Target, a transposase TnpC homeodomain domain-containing protein from a Verrucomicrobiota bacterium: MPNKIEQLAAQREALLAQLQSIERLRRGSLSRQTYAKKAAGQERHQGPCFVLQGFHQGKKFSQRVPADQSQQVQQQVNNFKRFEDLADQCVTVTDQITQLAEGQTGSKKNSSRRRSKPGALREPRSS

Starting design, a 63-residue minibinder: QSMSEEELREFLKSEMYEVAKRMAEKFGEEEADKFAGRLTALIELGEFEVAKELIEIMARFLQ

Backbone model:
């Protein structure tokens, strides 16, 4: 039966497989916009129009996206967030594995490691 | 050839920084810094295969 470290390692392998499945990334946020246009006292709606927006090095960018590309661009935007989430989970799971492995090797305060230091051995010899 | 743990750690950090530089150009410095932070944490933990896989995955997106 898998112990906790083995379960976490399997979880990490699944995270890596999901990362490998991502095809493309796009930075930003895609918004769907509809414009109201008034003509001769009547209101008409035009759209939808898709705009990719975000920040790059502190500067705002804005880019129109053709409607026939909007689904692909949205998927690429979602993939960037998914990549970051999966990568964060990889780090978290890895840290958990390390903490458990260190705990399984015993308590440091009951270890005789301080008495085994080379410097400690030198002190007793000089009596 | 077999590398020491410290040599492998330095090699992977070098690879990570090259990818992070290209990320900064394509996606922005904030995203590159986050990536570098994640990879540094993994490399310092000695999880070299995981770090290598993440570096290679991101490098693919930058081609």
């Amino acid at each position: 039966m898998p112990n906790k470290i083995e379960q976490l390692a399997a979880q990490r392998e699944a995270l890596l497989a999901q990362l490998q499945s991502i095809e493309r990334l796009r930075r930003g946020s895609l918004s769907r916009q509809t414009y109201a246009k008034k003509a001769a006292g009547q209101e008409r709606h035009q759209g939808p129009c898709f705009v990719l927006q975000g920040f790059h090095q502190g500067k705002k960018f804005s880019q129109r996206v053709p409607a026939d590309q909007s689904q692909q661009v949205q998927q690429q935007v979602n993939n960037f967030k998914r990549f970051e989430d999966l990568a964060d989970q990889c780090v978290t799971v890895t840290d958990q594995i390390t903490q458990l492995a260190e705990g399984q090797t015993g308590s440091k305060k009951n270890s005789s490691r301080r008495r085994s230091k080379p410097g400690a051995l030198r002190e007793p010899r000089s009596s | 050839q077999s590398m020491s743990e410290e040599e492998l750690r330095e090699f992977l950090k070098s690879e990570m920084y090259e990818v992070a530089k290209r990320m900064a150009e394509k996606f922005g410095e904030e995203e590159a810094d986050k990536f570098a932070g994640r990879l540094t944490a993994l490399i310092e933990l000695g999880e070299f295969e995981v770090a290598k896989e993440l570096i290679e995955i991101m490098a693919r997106f930058l081609q």

The site spanned two helical stretches of the target, R12 to Q20 and F80 to T98, and the loop from I22 to R27. Its hydrophobic residues, including L16, L19, L25, F80, F83 and V91, lay among charged ones such as R12, R27, E84 and D88. The binder met this surface mainly with helices 2 and 3.

All structures and effects were derived by computation, and none was measured experimentally. Each variant was built from and compared with the baseline, the best design up to that point. Mutated positions refer to the binder.

## Variant 1: position 42

The variant with L to F at position 42 was predicted to bind far less tightly than the baseline. Binder L42, on helix 2, had packed against target V91 and T94, but with phenylalanine no reliable complex was obtained. The ring may have been too bulky for this close approach of helices.

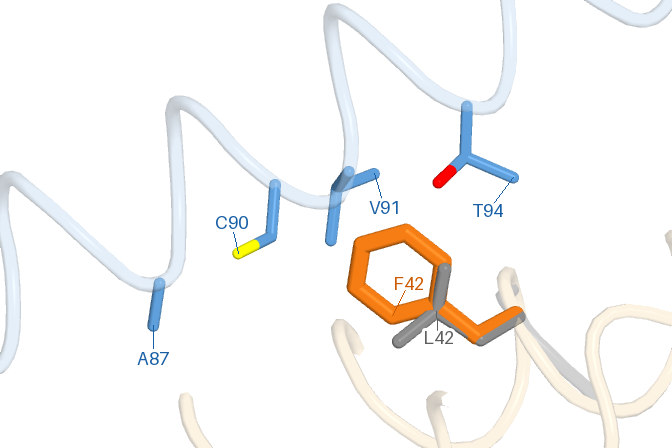
L to F at position 42, laid onto the baseline pose, with the old side chain gray, the new one orange and target A87, C90, V91 and T94 blue. The close-ups each come from a single predicted structure, whose polar contacts are dashed; some don't hold up in repeat predictions, and the text doesn't count them.

## Variant 2: position 31

E to H at position 31 was expected to weaken binding. On helix 2, binder E31 had touched target F80 and formed a salt bridge with R27, while lying near the like-charged E84. Histidine kept the F80 contact and exchanged R27 for a hydrogen bond to E84. These contacts did not clearly explain the decline.

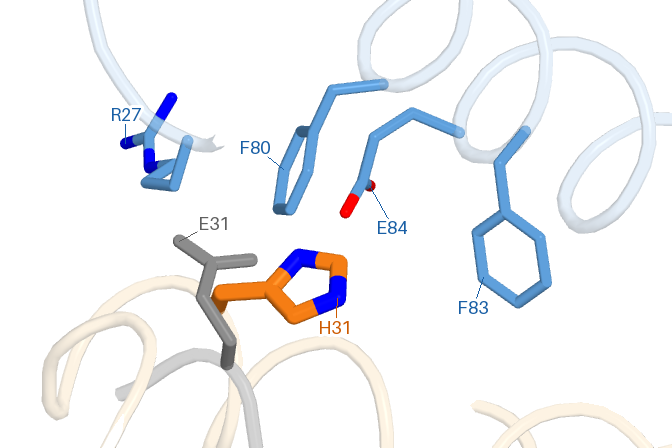
E to H at position 31, with target R27, F80, F83 and E84.

## Variant 3: positions 27 and 54

For F to H at position 27 with L to N at position 54, the computed binding outcome was a large loss. Binder F27 on helix 1 had rested on target L25 and F80, and binder L54 on helix 3 on target L16. The variant could not be placed with confidence. Both mutations made hydrophobic contacts more polar, so either could have been responsible.

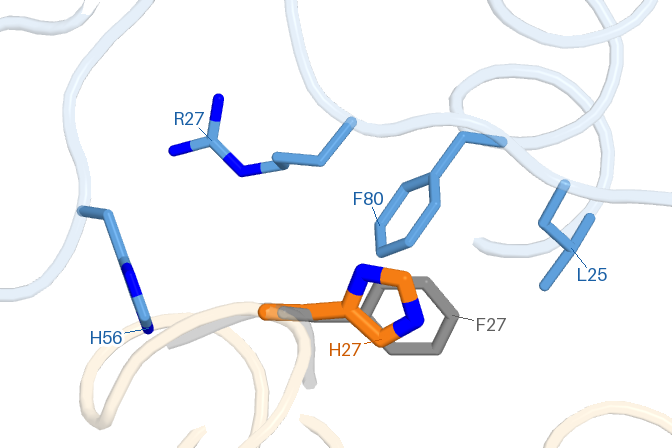
F to H at position 27, overlaid on the baseline pose, with target L25, R27 and F80.

## Variant 4: position 31

The variant with E to M at position 31 was predicted to bind about as well as the baseline, and was not kept. Methionine gave up the salt bridge to target R27 and packed against F80 and F83, while binder R38 gained a salt bridge to target E84. The new contacts plausibly offset the lost one.

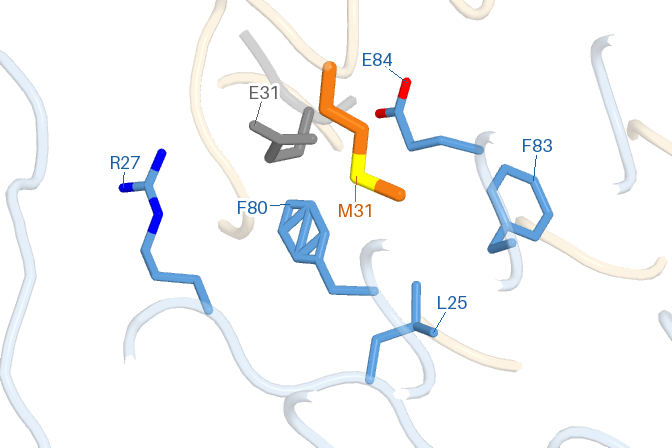
E to M at position 31, with target R27, F80, F83 and E84.

## Variant 5: positions 42 and 47

L to Y at position 42 with E to R at position 47 was expected to weaken binding severely, and gave no dependable complex. Binder E47, in the loop between helices 2 and 3, had formed a salt bridge with target R12 and touched T94. Arginine could have repelled R12, and tyrosine could have crowded target V91 and T94, but the effects were not separated.

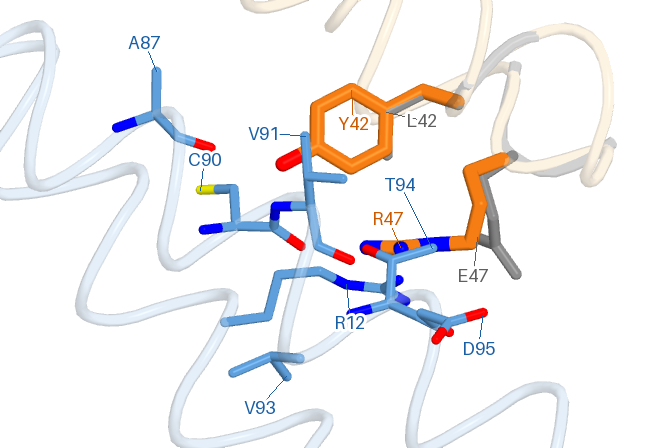
L to Y at position 42 and E to R at position 47, on the baseline pose, with target R12, V91 and T94.

## Variant 6: positions 24 and 50

For A to Y at position 24 with V to I at position 50, the modelled binding outcome was a loss. Binder A24 on helix 1 had grazed target H56 and Q57, and tyrosine grazed only Q57. On helix 3, isoleucine lay against target R12 as valine had. Such small contact changes left the result unexplained.

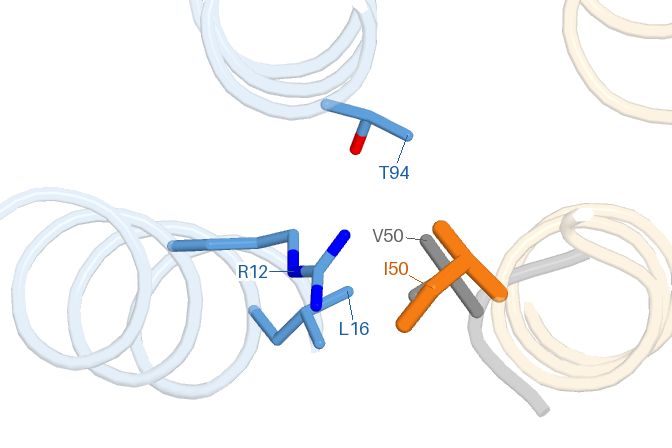
V to I at position 50, with target R12, L16 and T94.

## Variant 7: positions 38 and 53

The variant with R to A at position 38 and E to H at position 53 was predicted to bind much less tightly than the baseline. Binder R38 on helix 2 had lain across target E84, A87 and V91 and formed a salt bridge with D88. Binder E53 on helix 3 had touched target L16. With both replaced, no convincing binding mode emerged.

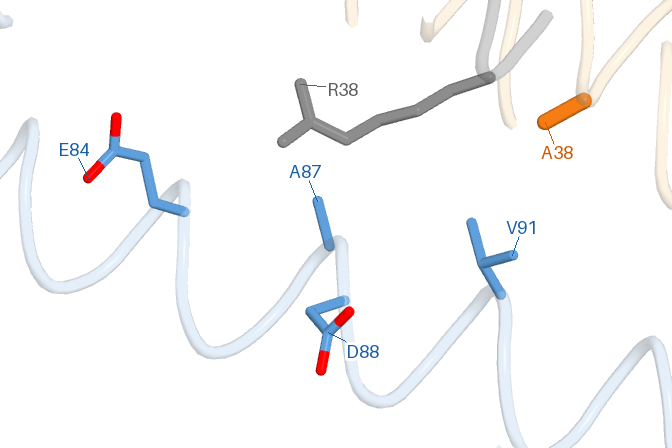
R to A at position 38, with target E84, A87, D88 and V91.

## Variant 8: positions 28 and 42

G to D at position 28 with L to N at position 42 was expected to weaken binding greatly, and left the binder's placement uncertain. Binder G28, in a loop, had only brushed target H56 and Q57. Replacing glycine may have strained that loop, or polar asparagine may have been a poor substitute for leucine against target V91 and T94.

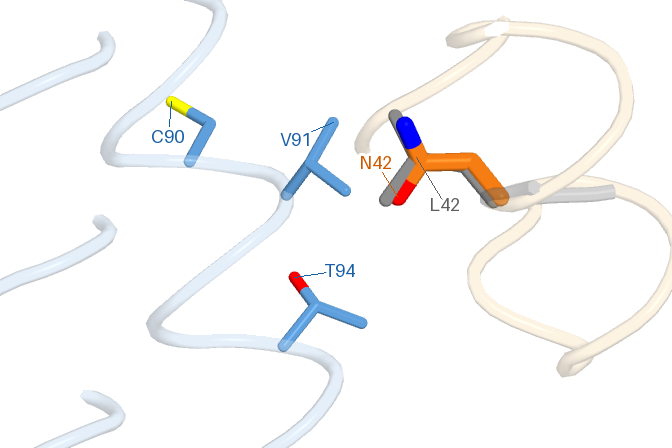
L to N at position 42, on the baseline pose, with target C90, V91 and T94.

## Variant 9: position 47

For E to Y at position 47, the predicted binding outcome against the baseline was a large loss. No reliable complex was found. Tyrosine lacked the negative charge that had paired binder E47 with target R12, which suggested that this salt bridge mattered, although the ring may also have fitted poorly beside target T94.

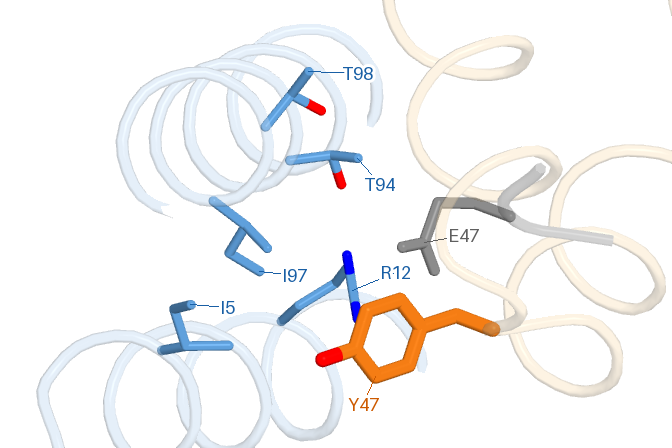
E to Y at position 47, with target R12, T94, I97 and T98.

## Variant 10: position 38

The variant with R to A at position 38 alone was predicted to bind less tightly than the baseline. Alanine lost the contacts with target E84, A87 and D88 and scarcely reached V91. The binder shifted, and its E31 no longer packed against target R27. Position 38 therefore seemed to need enough bulk to seat helix 2. The steeper decline in variant 7 implied that histidine at position 53 had added to the damage there.

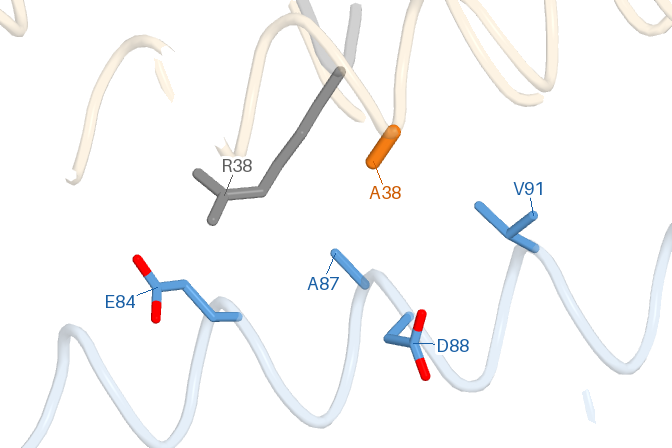
R to A at position 38, with target E84, A87, D88 and V91.

## Variant 11: position 61

F to R at position 61 was expected to weaken binding sharply. Binder F61 on helix 3 had nestled against target I22, E23, L25 and F83, whereas the variant had no well-defined placement. A flexible, charged side chain was probably ill suited to this largely hydrophobic patch.

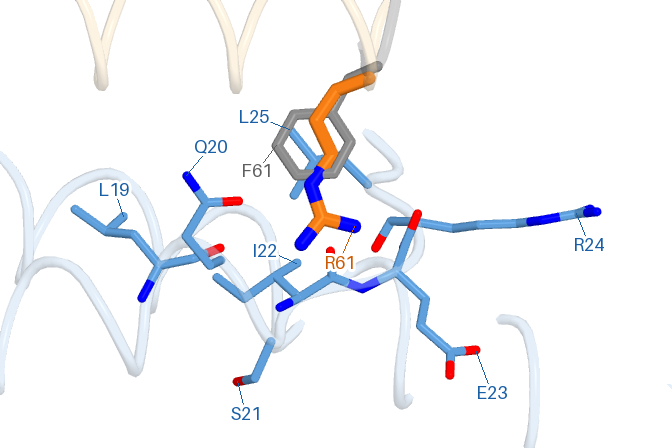
F to R at position 61, on the baseline pose, with target I22, E23, R24 and L25.

## Variant 12: position 57

For I to L at position 57, the computed binding outcome was a large loss. Binder I57 on helix 3 had packed against target L19 and Q20, and leucine yielded no trustworthy complex. Because both residues are hydrophobic and equal in size, the difference in branching may have mattered, though the contacts did not show how.

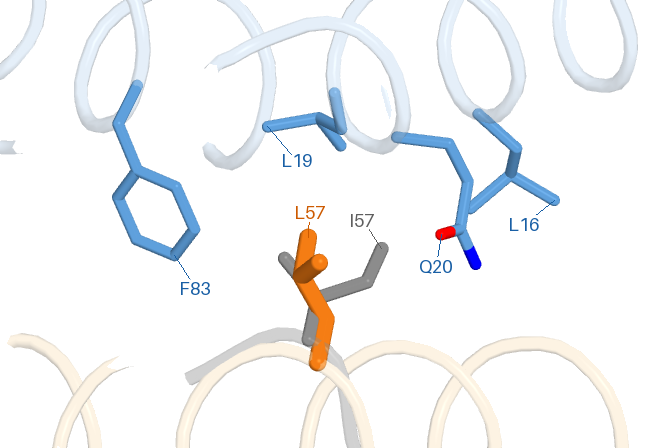
I to L at position 57, on the baseline pose, with target L16, L19, Q20 and F83.

## Variant 13: positions 47 and 61

The variant with E to H at position 47 and F to M at position 61 was predicted to bind far less tightly than the baseline, and could not be positioned reliably. It removed both the acid facing target R12 and the ring facing target I22, L25 and F83. Either loss could have accounted for the result.

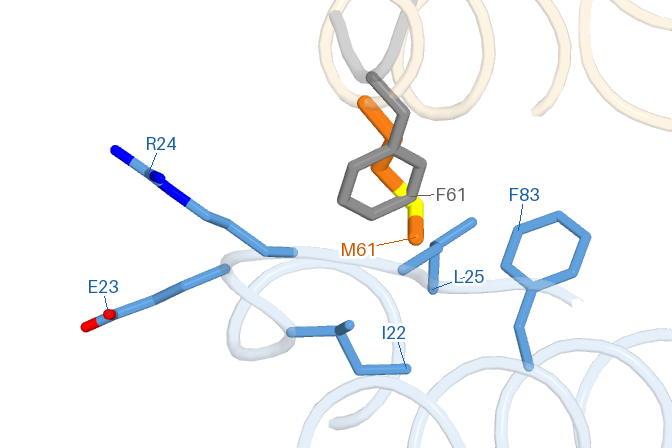
F to M at position 61, on the baseline pose, with target I22, L25 and F83.

## Variant 14: positions 27 and 31

F to L at position 27 with E to D at position 31 was expected to weaken binding greatly. No credible complex emerged, although hydrophobicity and charge were conserved. The smaller side chains may have fallen short of target L25, R27 and F80, but neither mutation was tested alone.

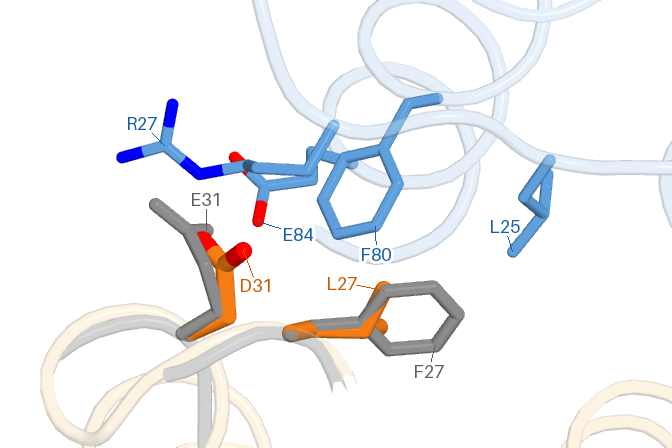
F to L at position 27 and E to D at position 31, on the baseline pose, with target L25, R27 and F80.

## Variant 15: position 38

For R to H at position 38, the predicted binding outcome was a gain, and this variant replaced the starting design as the baseline. Histidine gave up the salt bridge to target D88 and the contact with E84, but packed against A87, D88 and V91. Taken with the alanine result, this suggested that covering the target helix mattered more here than pairing charges.

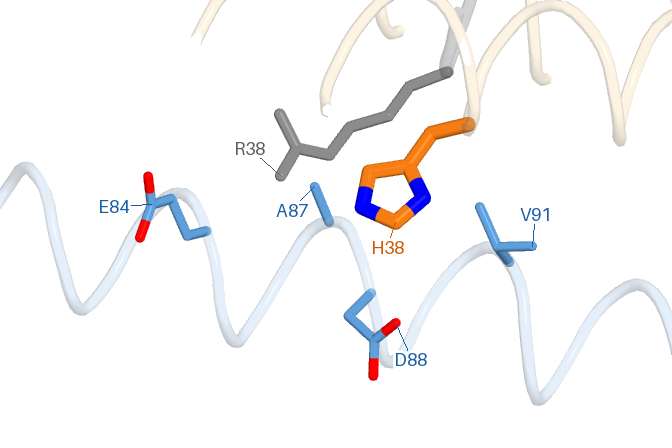
R to H at position 38, with target E84, A87, D88 and V91.

## Variant 16: position 45

The variant with L to M at position 45 was predicted to bind more tightly than the baseline, and the mutation was carried forward with binder H38. On helix 2, leucine had contacted target D95 and T98 in the baseline, whereas methionine contacted T94 and D95. Its flexible, unbranched chain may have followed the target helix more closely.

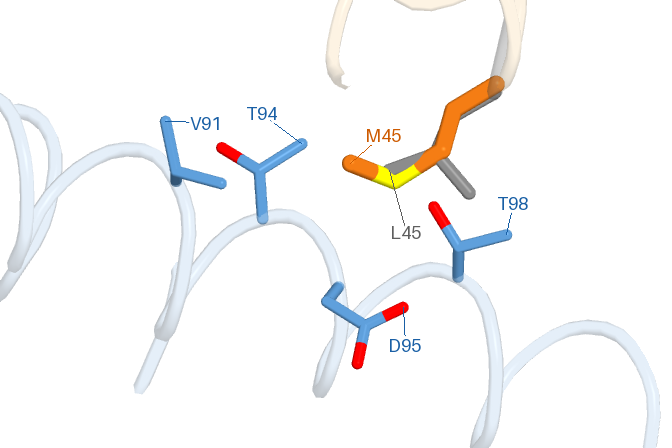
L to M at position 45, with target V91, T94, D95 and T98.

## Variant 17: positions 31 and 61

E to P at position 31 with F to H at position 61 was expected to improve binding, and both mutations were kept. Proline, near the start of helix 2 where it is often tolerated, still packed against target R27 and F80, while binder E30 took over the salt bridge to R27. Histidine kept a ring against target I22 and L25 but lost E23, R24 and F83, and binder I57 now reached F83. Neither mutation could be credited alone.

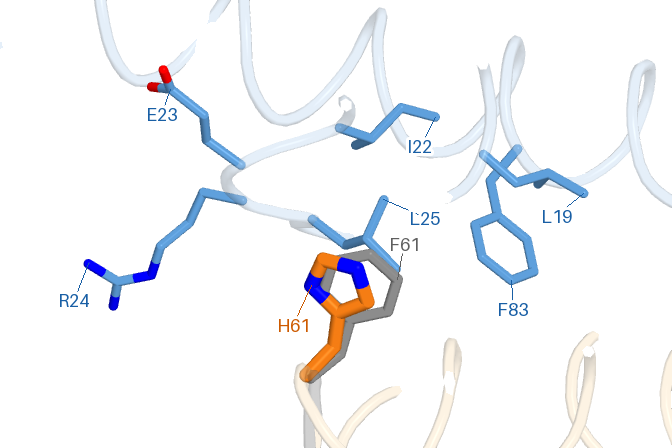
F to H at position 61, with target I22, L25 and F83.

## The resulting design

The best design combined E to P at position 31, R to H at position 38, L to M at position 45 and F to H at position 61. It was predicted, with a confidently modelled interface, to bind far better than the starting design.

Final sequence: QSMSEEELREFLKSEMYEVAKRMAEKFGEEPADKFAGHLTALIEMGEFEVAKELIEIMARHLQ

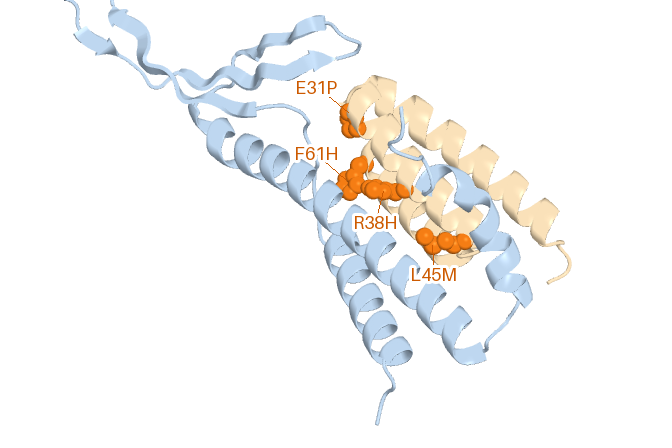
The whole final complex, with the target pale blue, the binder pale orange and the side chains that differ from the start as orange spheres.

Along the target helix from A87 to D95, the predictions favored medium-sized side chains that packed closely: binder H38, L42 and M45. Alanine at position 38 was disfavored, as was every variant with an aromatic or polar residue at position 42. At the edges, they favored an acid at position 47 facing target R12, and the best design held salt bridges from binder E30 to target R27 and from binder K34 to target E84. Position 31 itself needed no charge, accepting methionine or, in combination, proline against target F80, though histidine fared worse.

Across the hydrophobic patch of target L16, L19, L25, F80 and F83, the predictions favored isoleucine over leucine at position 57 and a ring rather than arginine at position 61. They also favored keeping binder F27, E53 and L54, although these were changed only in pairs. Overall, they favored closely fitted packing bordered by complementary charges, and argued against crowding position 42, hollowing out position 38 or removing the acid at position 47.